Replacements in a nanobody modelled against polyhydroxyalkanoic acid synthase

Target, from a Hyphomicrobiales polyhydroxyalkanoic acid synthase (possibly a single domain): MDKPIVVTVPHKLGAEAAKARVSKGIERLRTDLDKLARTEVHWTGNTADLQVSALGHTVNAQLDVQNDLLRIEVRVLGLLSGLLNKLSDSLISNVKGSLRLEHSPPKS

Starting binder, a nanobody (VHH) of 116 residues: QLQLVESGGGLVQAGGSMRLSCAASGSISGYAMGWHRQAPGKQRELVAAIVDKSTYYDDSVKGRFTISRDNTKNTVYLQMNSLKVEDTAVYYCARYDPKSGEWPYWGQGTQVTVSS

Modelled complex:
């Protein structure tokens, strides 16, 4: 079975500010994938469990928001590897990008 | 109510080619469309999907099958090349619903039989 994809992103925002930015990144992801995927998120403290479902396939992720670190773990299982890679990349890009020092990732 | 009607199936020798068509009774513009197949005694499986200009394929058909669409004709196509006996199945056209993450709209299917 596949190993999870793990991305760690250092930051200096503190957990509360980082969580707020990550939440906005998740909503950006949901908007970006509106025609392709259903996105569900469940927060437990500063940990989010994220599920992105498209074309009958699912990508699961866990986001751990710490005072100086964001850990993104993505588990990809199933067929249509190109789709699952695209969903995983979009998830990572939107969440990681939400921690940029100047702004949340641009949209429009 | 959206109706999907597949056509183009039939008997073909291994190594041959065949093109399936799926006519929709309503607009398919902006929707993801897919071809599924069900071989005897097996579960229905997604073979190919098209979302806007992006295409996705099951590994067993990648490089041999091509999905395409014509939104002005509300039609989806599946070009099948280098056909193998294991491609024998009923092929179904379906429209995807991103809110559910599932495929709620299906055609009646068209039989494809590949003889050795």
């Amino acid at each position: 079975m596949d190993k999870p994809i793990v991305v760690t992103v250092p930051h200096k925002l503190g957990a509360e500010a980082a969580k707020a930015r990550v939440s906005k990144g998740i909503e950006r992801l949901r908007t970006d994938l509106d025609k392709l995927a259903r996105t569900e998120v469940h927060w437990t403290g500063n940990t989010a469990d994220l599920q992105v479902s498209a074309l009958g396939h699912t990508v699961n992720a866990q986001l751990d928001v710490q005072n100086d670190l964001l850990r993104i773990e993505v588990r990809v299982l199933g067929l249509l590897s190109g789709l699952l890679n695209k969903l995983s990349d979009s998830l990572i890009s939107n969440v990681k990008g939400s921690l940029r020092l100047e702004h949340s990732p641009p949209k429009s | 109510q959206l109706q999907l009607v597949e056509s183009g199936g039939g008997l073909v020798q291994a190594g041959g080619s065949m093109r399936l068509s799926c006519a929709a009774s309503g607009s398919i513009s902006g929707y993801a469309m897919g071809w599924h197949r069900q071989a005897p005694g097996k579960q229905r499986e997604l073979v190919a999907a098209i979302v806007d200009k992006s295409t996705y394929y099951d590994d067993s058909v990648k490089g041999r099958f091509t999905i395409s669409r014509d939104n002005t004709k509300n039609t989806v196509y599946l070009q099948m090349n280098s056909l193998k006996v294991e491609d024998t199945a009923v092929y179904y056209c379906a429209r995807y619903d991103p809110k559910s993450g599932e495929w709620p709209y299906w055609g009646q299917g068209t039989q494809v039989t590949v003889s050795s």

The site comprised target residues Asp34 to Arg38, Ser53 to His57, and a partly helical stretch from Leu79 to Lys86. The starting nanobody met it with CDR2 (Ala49, Val51, Tyr56), CDR3 (Tyr96, Pro98, Gly101, Trp103) and framework Leu46. Numbering is sequential along each chain and follows no antibody scheme.

All structures and effects on binding were computed predictions, and none was measured. At each step, replacements were made in the binder, starting from the best design so far, and the variant was compared with that design.

1. Lys99Arg changed a CDR3 residue that only grazed target Arg38. Following this replacement, the nanobody was predicted to bind more tightly, and Arg99 was carried forward. The arginine kept the positive charge and made equally marginal contact with target Arg38, so the contacts did not explain the gain.

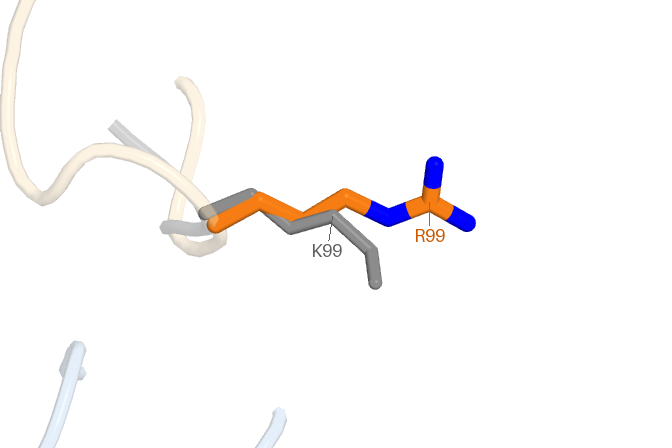
Lys99Arg, with the old side chain in gray and the new in orange; target residues, otherwise blue, are too distant to be drawn. Here and below, any dashes link polar atoms that lie close in one sampled model; a bond that most other predictions lack is treated as absent in the text.

2. Ser100Gly removed a small CDR3 side chain at the fringe of target Arg38. With it in place, the nanobody plausibly bound worse in the model, and Ser100 was kept. The variant could not be placed confidently on the target. A second glycine beside binder Gly101 may have made the loop too flexible.

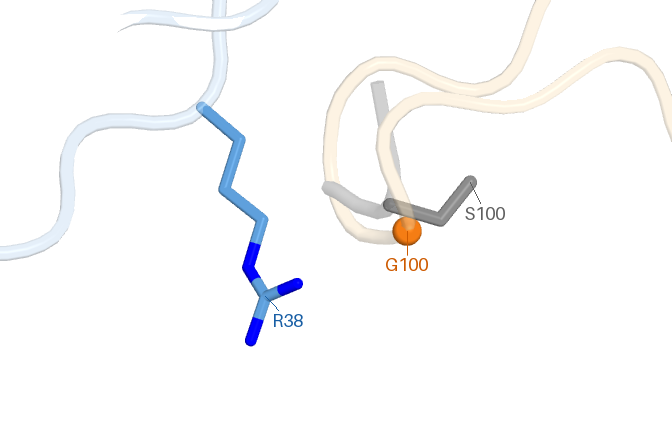
Ser100Gly beside target Arg38.

3. Tyr56Val + Arg99Tyr replaced the CDR2 tyrosine lying against target Leu55, Leu83 and Lys86, along with the arginine near target Arg38. The pair was predicted to disfavor complex formation strongly and was discarded. No reliable pose emerged. Valine probably could not span the surface covered by the aromatic ring, although the effects of the two replacements could not be separated.

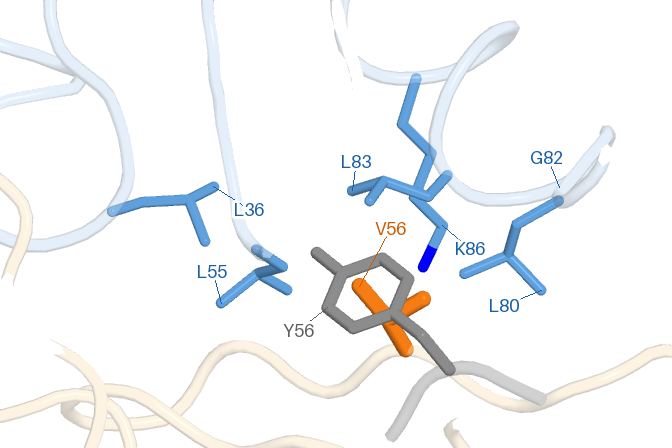
Tyr56Val with target Leu36, Leu55, Leu80, Leu83 and Lys86.

4. Tyr57Ile + Ser100Asp altered two peripheral residues, the first in CDR2 brushing target Leu80 and the second brushing target Arg38. Under these replacements, the modelled interface became weaker, and neither was kept. The binding geometry was uncertain. Aspartate might have been expected to attract target Arg38, but the pair showed no net benefit, and neither member could be blamed individually.

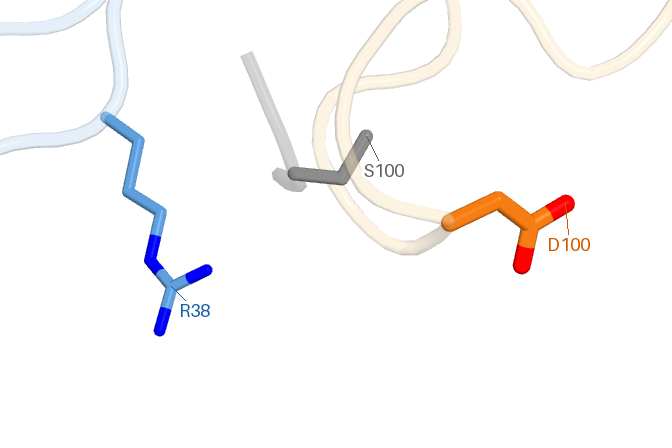
Ser100Asp near target Arg38, superposed on the earlier design's pose.

5. Tyr57Asn put a small amide in place of the ring at the edge of target Leu80. The variant was predicted to bind about as tightly as the best design so far and was not adopted. Asn57 still only skimmed target Leu80, while binder Asp59 gained a main-chain hydrogen bond with target Leu79. The ring apparently contributed little.

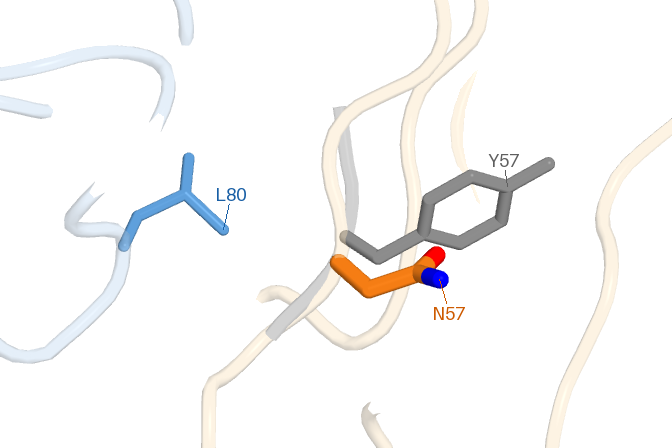
Tyr57Asn beside target Leu80.

6. Gly101Gln added a side chain to the CDR3 glycine whose backbone was hydrogen-bonded to that of target Gly56. With glutamine in place, predicted binding was far worse, and Gly101 stayed. The complex had no dependable geometry. A long side chain may not have fitted where the two backbones approached each other.

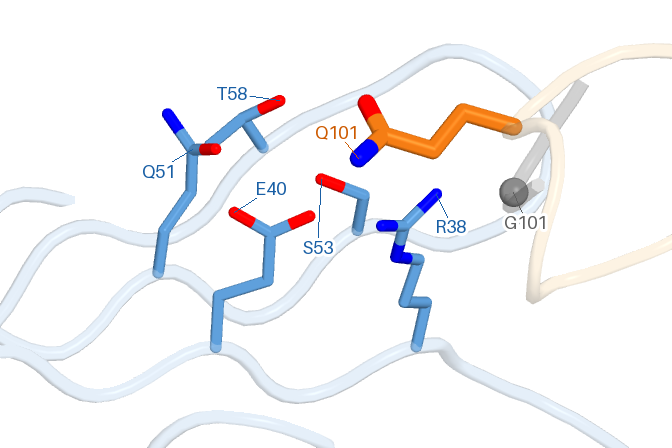
Gly101Gln with target Arg38, Glu40, Gln51, Ser53 and Thr58.

7. Tyr56Arg exchanged the ring resting on target Leu55, Leu83 and Lys86 for a flexible cation. It likely disfavored complex formation by a wide margin in the model and was rejected. New contacts could not be assigned with confidence. Arginine presumably suited neither the leucines nor the positive lysine, and, like valine in step 3, it lacked a broad aromatic face.

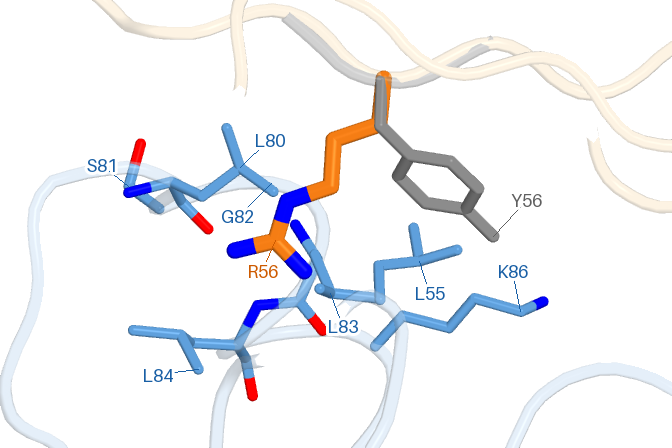
Tyr56Arg superposed on the earlier pose, with target Leu55, Leu80, Leu83 and Lys86.

8. Trp103Tyr reduced the CDR3 aromatic residue that lay against target Leu55 and hydrogen-bonded to its backbone. Under this replacement, the computed interface became far weaker, so Trp103 was retained. The variant had no well-defined placement. Tyrosine, with a smaller ring and a differently positioned donor, probably could not reproduce both the packing and the hydrogen bond of the indole.

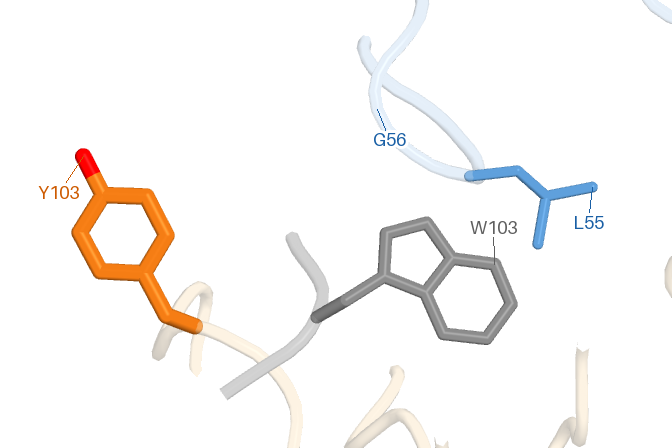
Trp103Tyr superposed on the earlier pose, with target Leu55 and Gly56.

9. Asp58Met replaced a CDR2 carboxylate in slight contact with target Leu79 and Leu80. Tighter binding was predicted to follow, and Met58 joined Arg99 in the best design so far. Methionine touched the same leucines only lightly, and binder Asp59 gained a main-chain hydrogen bond with target Leu79. That bond had also appeared without benefit in step 5, so a likelier explanation was that a nonpolar side chain suited the two leucines better than a charge did.

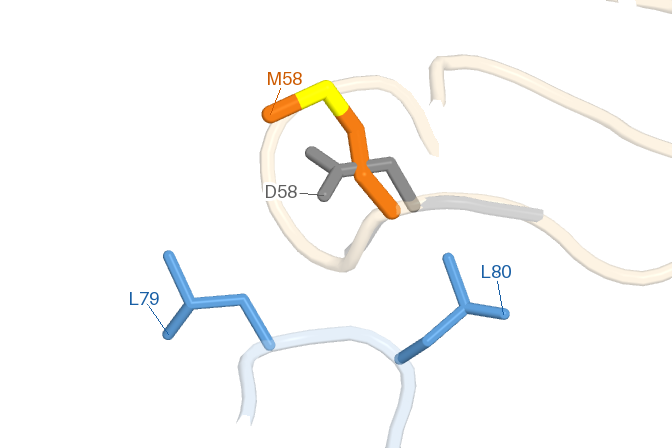
Asp58Met beside target Leu79 and Leu80.

10. Pro98Trp enlarged the CDR3 residue seated against target Lys35 and Leu36. With tryptophan there, the nanobody was expected to bind far worse, and the variant was dropped. Trp98 retained contact only with target Lys35. Binder Tyr96 lost its packing and hydrogen bond with target Leu36, and binder Ala49 left target Leu55, suggesting that the bulky ring wedged the surfaces apart.

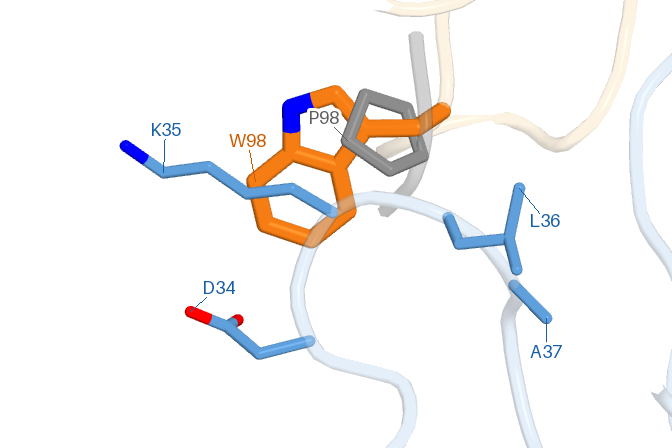
Pro98Trp with target Asp34, Lys35, Leu36 and Ala37.

11. Pro98Val + Gly101Ala changed the proline on target Lys35 and Leu36 and the glycine bonded to target Gly56. The pair was predicted to favor complex formation, and both were carried forward. Val98 kept the proline's contacts and added target Ala37, while Ala101 preserved the backbone bond and reached target Ser53. Binder Asp52 also formed a salt bridge with target Lys35, and binder Tyr56 and Met58 settled against target Leu36 and Leu80, respectively. Small nonpolar groups seemed to fill space without crowding, but neither replacement could be credited alone.

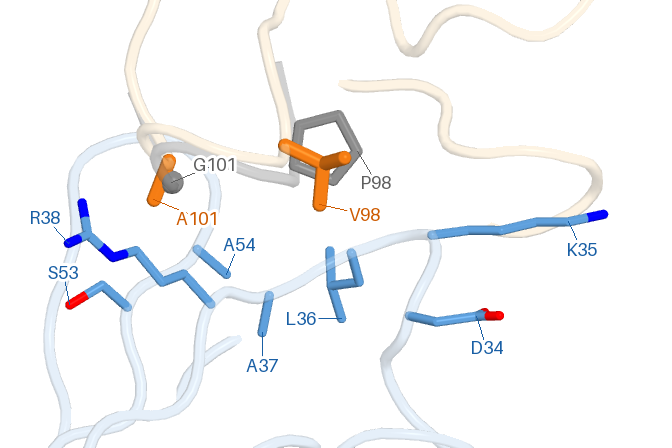
Pro98Val + Gly101Ala with target Asp34 to Arg38, Ser53 and Ala54.

12. Trp103Tyr was tested again, now alongside Met58, Val98 and Ala101, with the tryptophan still packed against and hydrogen-bonded to target Leu55. The modelled interface again became far weaker, and tryptophan stayed. No credible pose was obtained, so the intervening gains apparently could not compensate for loss of the indole.

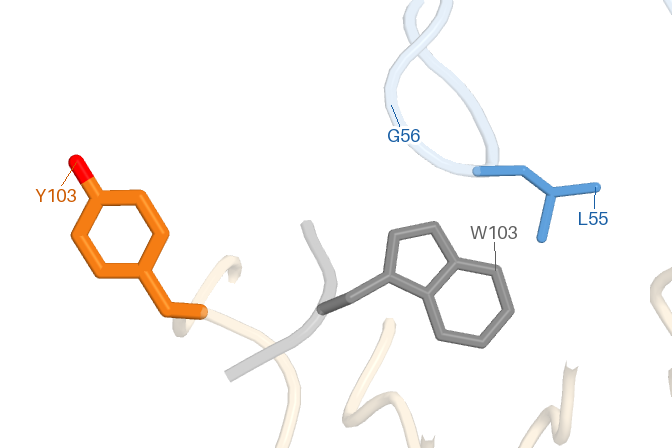
Trp103Tyr near target Leu55 and Gly56, overlaid on the earlier pose.

13. Tyr96Trp enlarged a CDR3 ring that contacted target Ala54 and Leu55 and hydrogen-bonded to the backbones of target Leu36 and Leu55. Predicted binding was about as tight as before, and Tyr96 was kept. Trp96 preserved the packing and extended it to target Gly56, but bonded only to target Leu36. Binder Tyr56 reached target Gly82, and binder Ala101 and the Arg99 backbone engaged target Arg38. However, binder Val51 lost target Leu36 and Leu55, and binder Tyr56 also lost the latter. Gains and losses seemed to cancel.

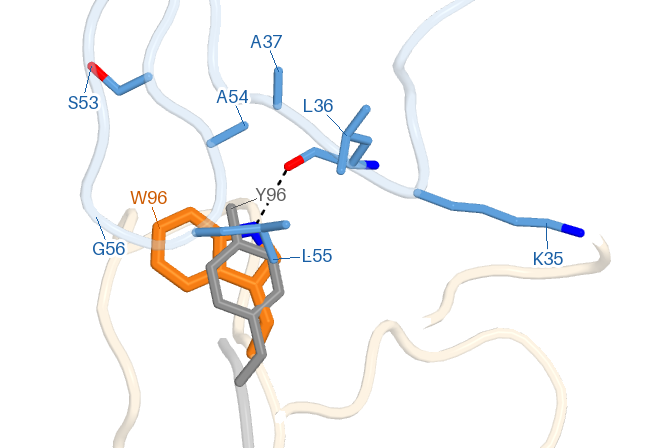
Tyr96Trp with target Leu36, Ala54, Leu55 and Gly56.

14. Ala101Ile enlarged the residue that touched target Ser53 and shared a backbone hydrogen bond with target Gly56. With isoleucine in place, computed binding was far worse, and Ala101 remained. Ile101 contacted target Arg38 and Ser53 but lost the backbone bond. Although the binder Arg99 backbone gained a bond to target Arg38, the salt bridge to target Lys35 disappeared, and binder Tyr56 and Met58 left target Leu55 and Leu80, respectively. As with glutamine, the side chain was probably too large.

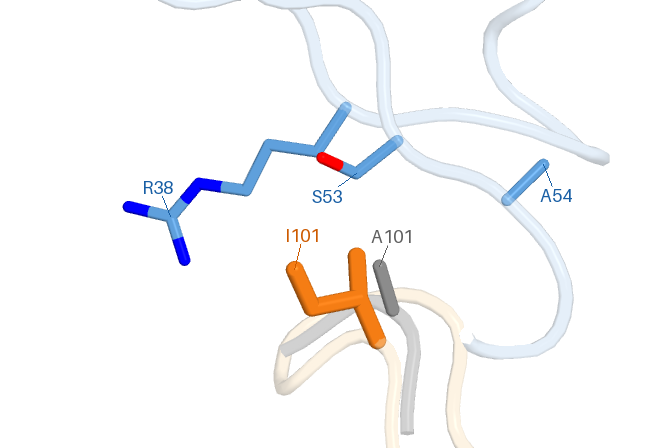
Ala101Ile with target Arg38, Ser53 and Ala54.

15. Arg99Lys restored the starting residue at a position just within reach of target Arg38. It likely left complex formation unaffected in the model, and Arg99 was retained. Lysine made the same marginal contact, while binder Met58 no longer packed against target Leu80. The advantage of arginine in step 1 thus appeared to depend on the surrounding sequence.

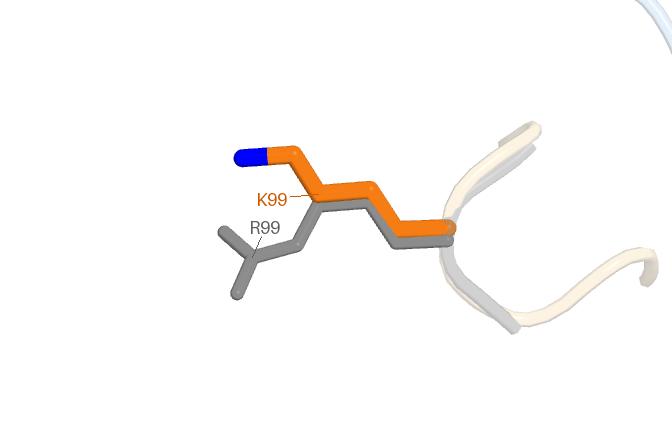
Arg99Lys, with no target residue near enough to be drawn.

16. Trp103Glu substituted a carboxylate for the indole that covered target Leu55 and bonded to its backbone. The predicted interface became far weaker, and the variant was discarded. Its position on the target was unresolved. Glutamate offers neither a broad nonpolar face nor a side-chain donor, and the result, like those for tyrosine, suggested a specific need for tryptophan.

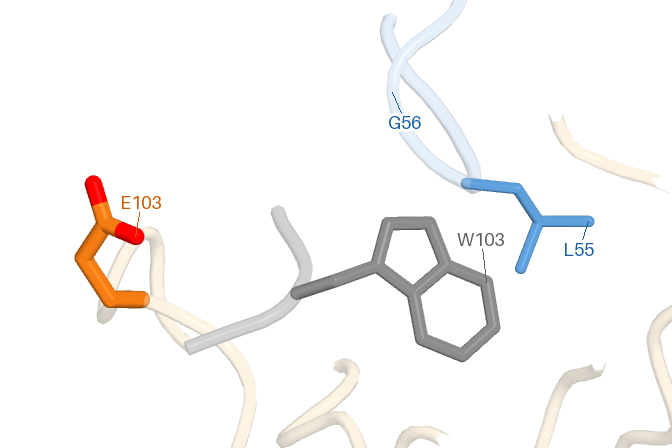
Trp103Glu overlaid on the earlier pose, with target Leu55 and Gly56.

17. Val51Leu lengthened a CDR2 side chain nestled among target Lys35, Leu36 and Leu55. Following this replacement, the nanobody was predicted to bind far less tightly, and Val51 was kept. Leu51 held the first two contacts but lost target Leu55, as did binder Ala49, and binder Leu46 left target His57 and Leu80. Binder Gln43 met target Leu79, while binder Lys62 approached the like-charged target Lys86. The longer, differently branched side chain may have tilted the whole nanobody.

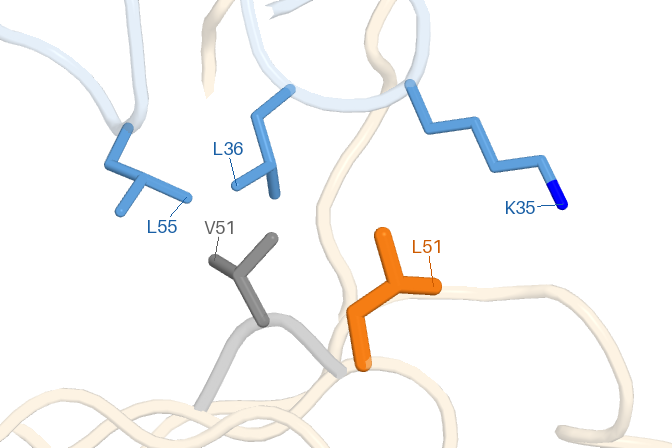
Val51Leu with target Lys35, Leu36 and Leu55.

18. Tyr96Trp + Arg99Lys changed both the tyrosine engaging target Leu36, Ala54 and Leu55 and the arginine bordering target Arg38. With both in place, modelled binding was about the same, and neither was adopted. Trp96 made the contacts seen in step 13, and binder Ala101 and the Lys99 backbone engaged target Arg38. Binder Val51 again lost target Leu36 and Leu55, and binder Tyr56 lost the latter, suggesting the same even trade.

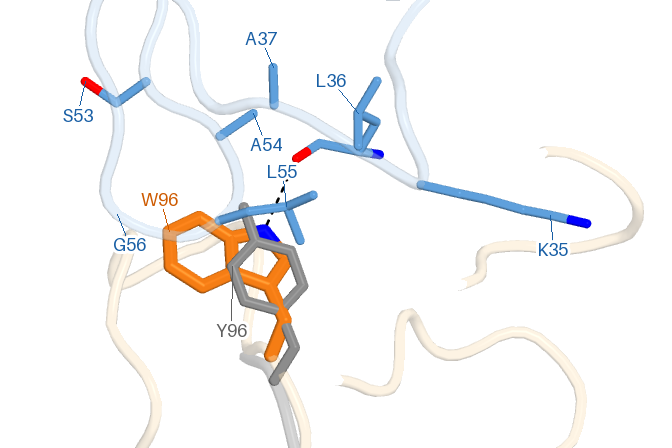
Tyr96Trp with target Lys35 to Ala37 and Ser53 to Gly56.

19. Val51Leu + Ser100Thr altered the valine against target Lys35, Leu36 and Leu55 and the serine grazing target Arg38. The pair was computed to disfavor complex formation strongly and was rejected. Thr100 remained peripheral, while binder Leu51 and Ala49 again lost target Leu55. Binder Leu46 left target His57, and binder Tyr56 left target Leu36. Given step 17, the leucine was probably sufficient to explain the decline.

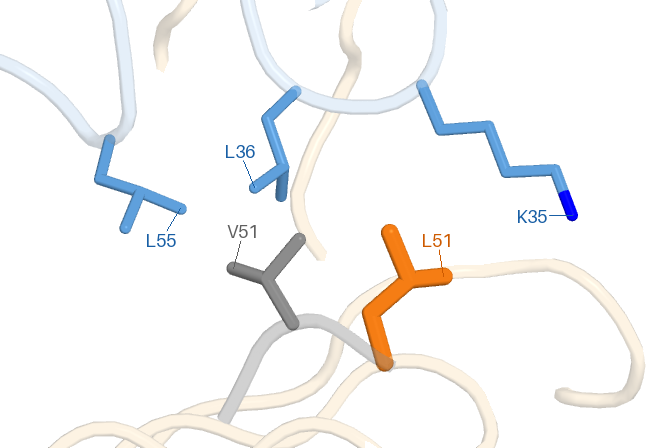
Val51Leu beside target Lys35, Leu36 and Leu55.

The best design overall came from step 11 and carried Asp58Met + Pro98Val + Lys99Arg + Gly101Ala. It was predicted to bind far better than the starting nanobody, although confidence in its modelled interface was only moderate.

Final binder: QLQLVESGGGLVQAGGSMRLSCAASGSISGYAMGWHRQAPGKQRELVAAIVDKSTYYMDSVKGRFTISRDNTKNTVYLQMNSLKVEDTAVYYCARYDVRSAEWPYWGQGTQVTVSS

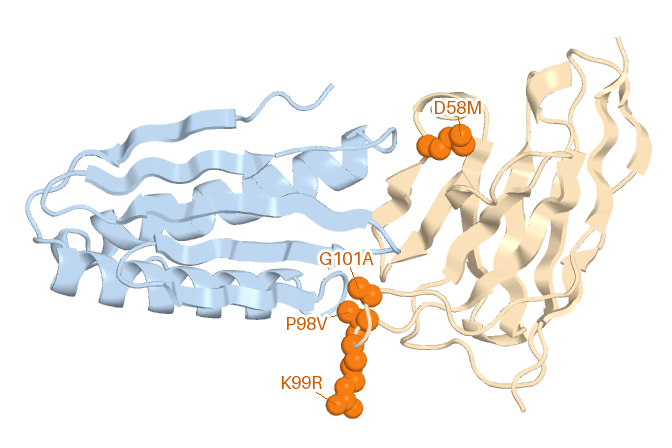
The whole final complex, with the target in pale blue, the binder in pale orange and side chains that differ from the start as orange spheres.

The predictions favored a binder that enclosed target Leu55 with nonpolar side chains and hydrogen-bonded to the nearby backbone. Binder Leu46, Ala49, Val51, Tyr56, Tyr96 and Trp103 formed that enclosure. The preferred binder residues were tryptophan at 103, tyrosine at 56 and compact valine at 51, whereas position 96 accepted either tyrosine or tryptophan. Small side chains suited the close approach of CDR3, where Val98 and Ala101 were favored as a pair.

At the rim, the predictions preferred methionine to aspartate at binder position 58, beside target Leu79 and Leu80. Binder Asp52 paired with target Lys35, and binder Asp59 bonded to target Leu79 and Ser81, although neither aspartate was varied. The binder tolerated asparagine at 57 and, in the final background, lysine at 99, while no variant at 100 improved on serine. The changes to avoid in the binder, by these predictions, were loss of the Tyr56 or Trp103 ring system, glycine at 100, and side chains larger than valine at 51 and 98 or larger than alanine at 101.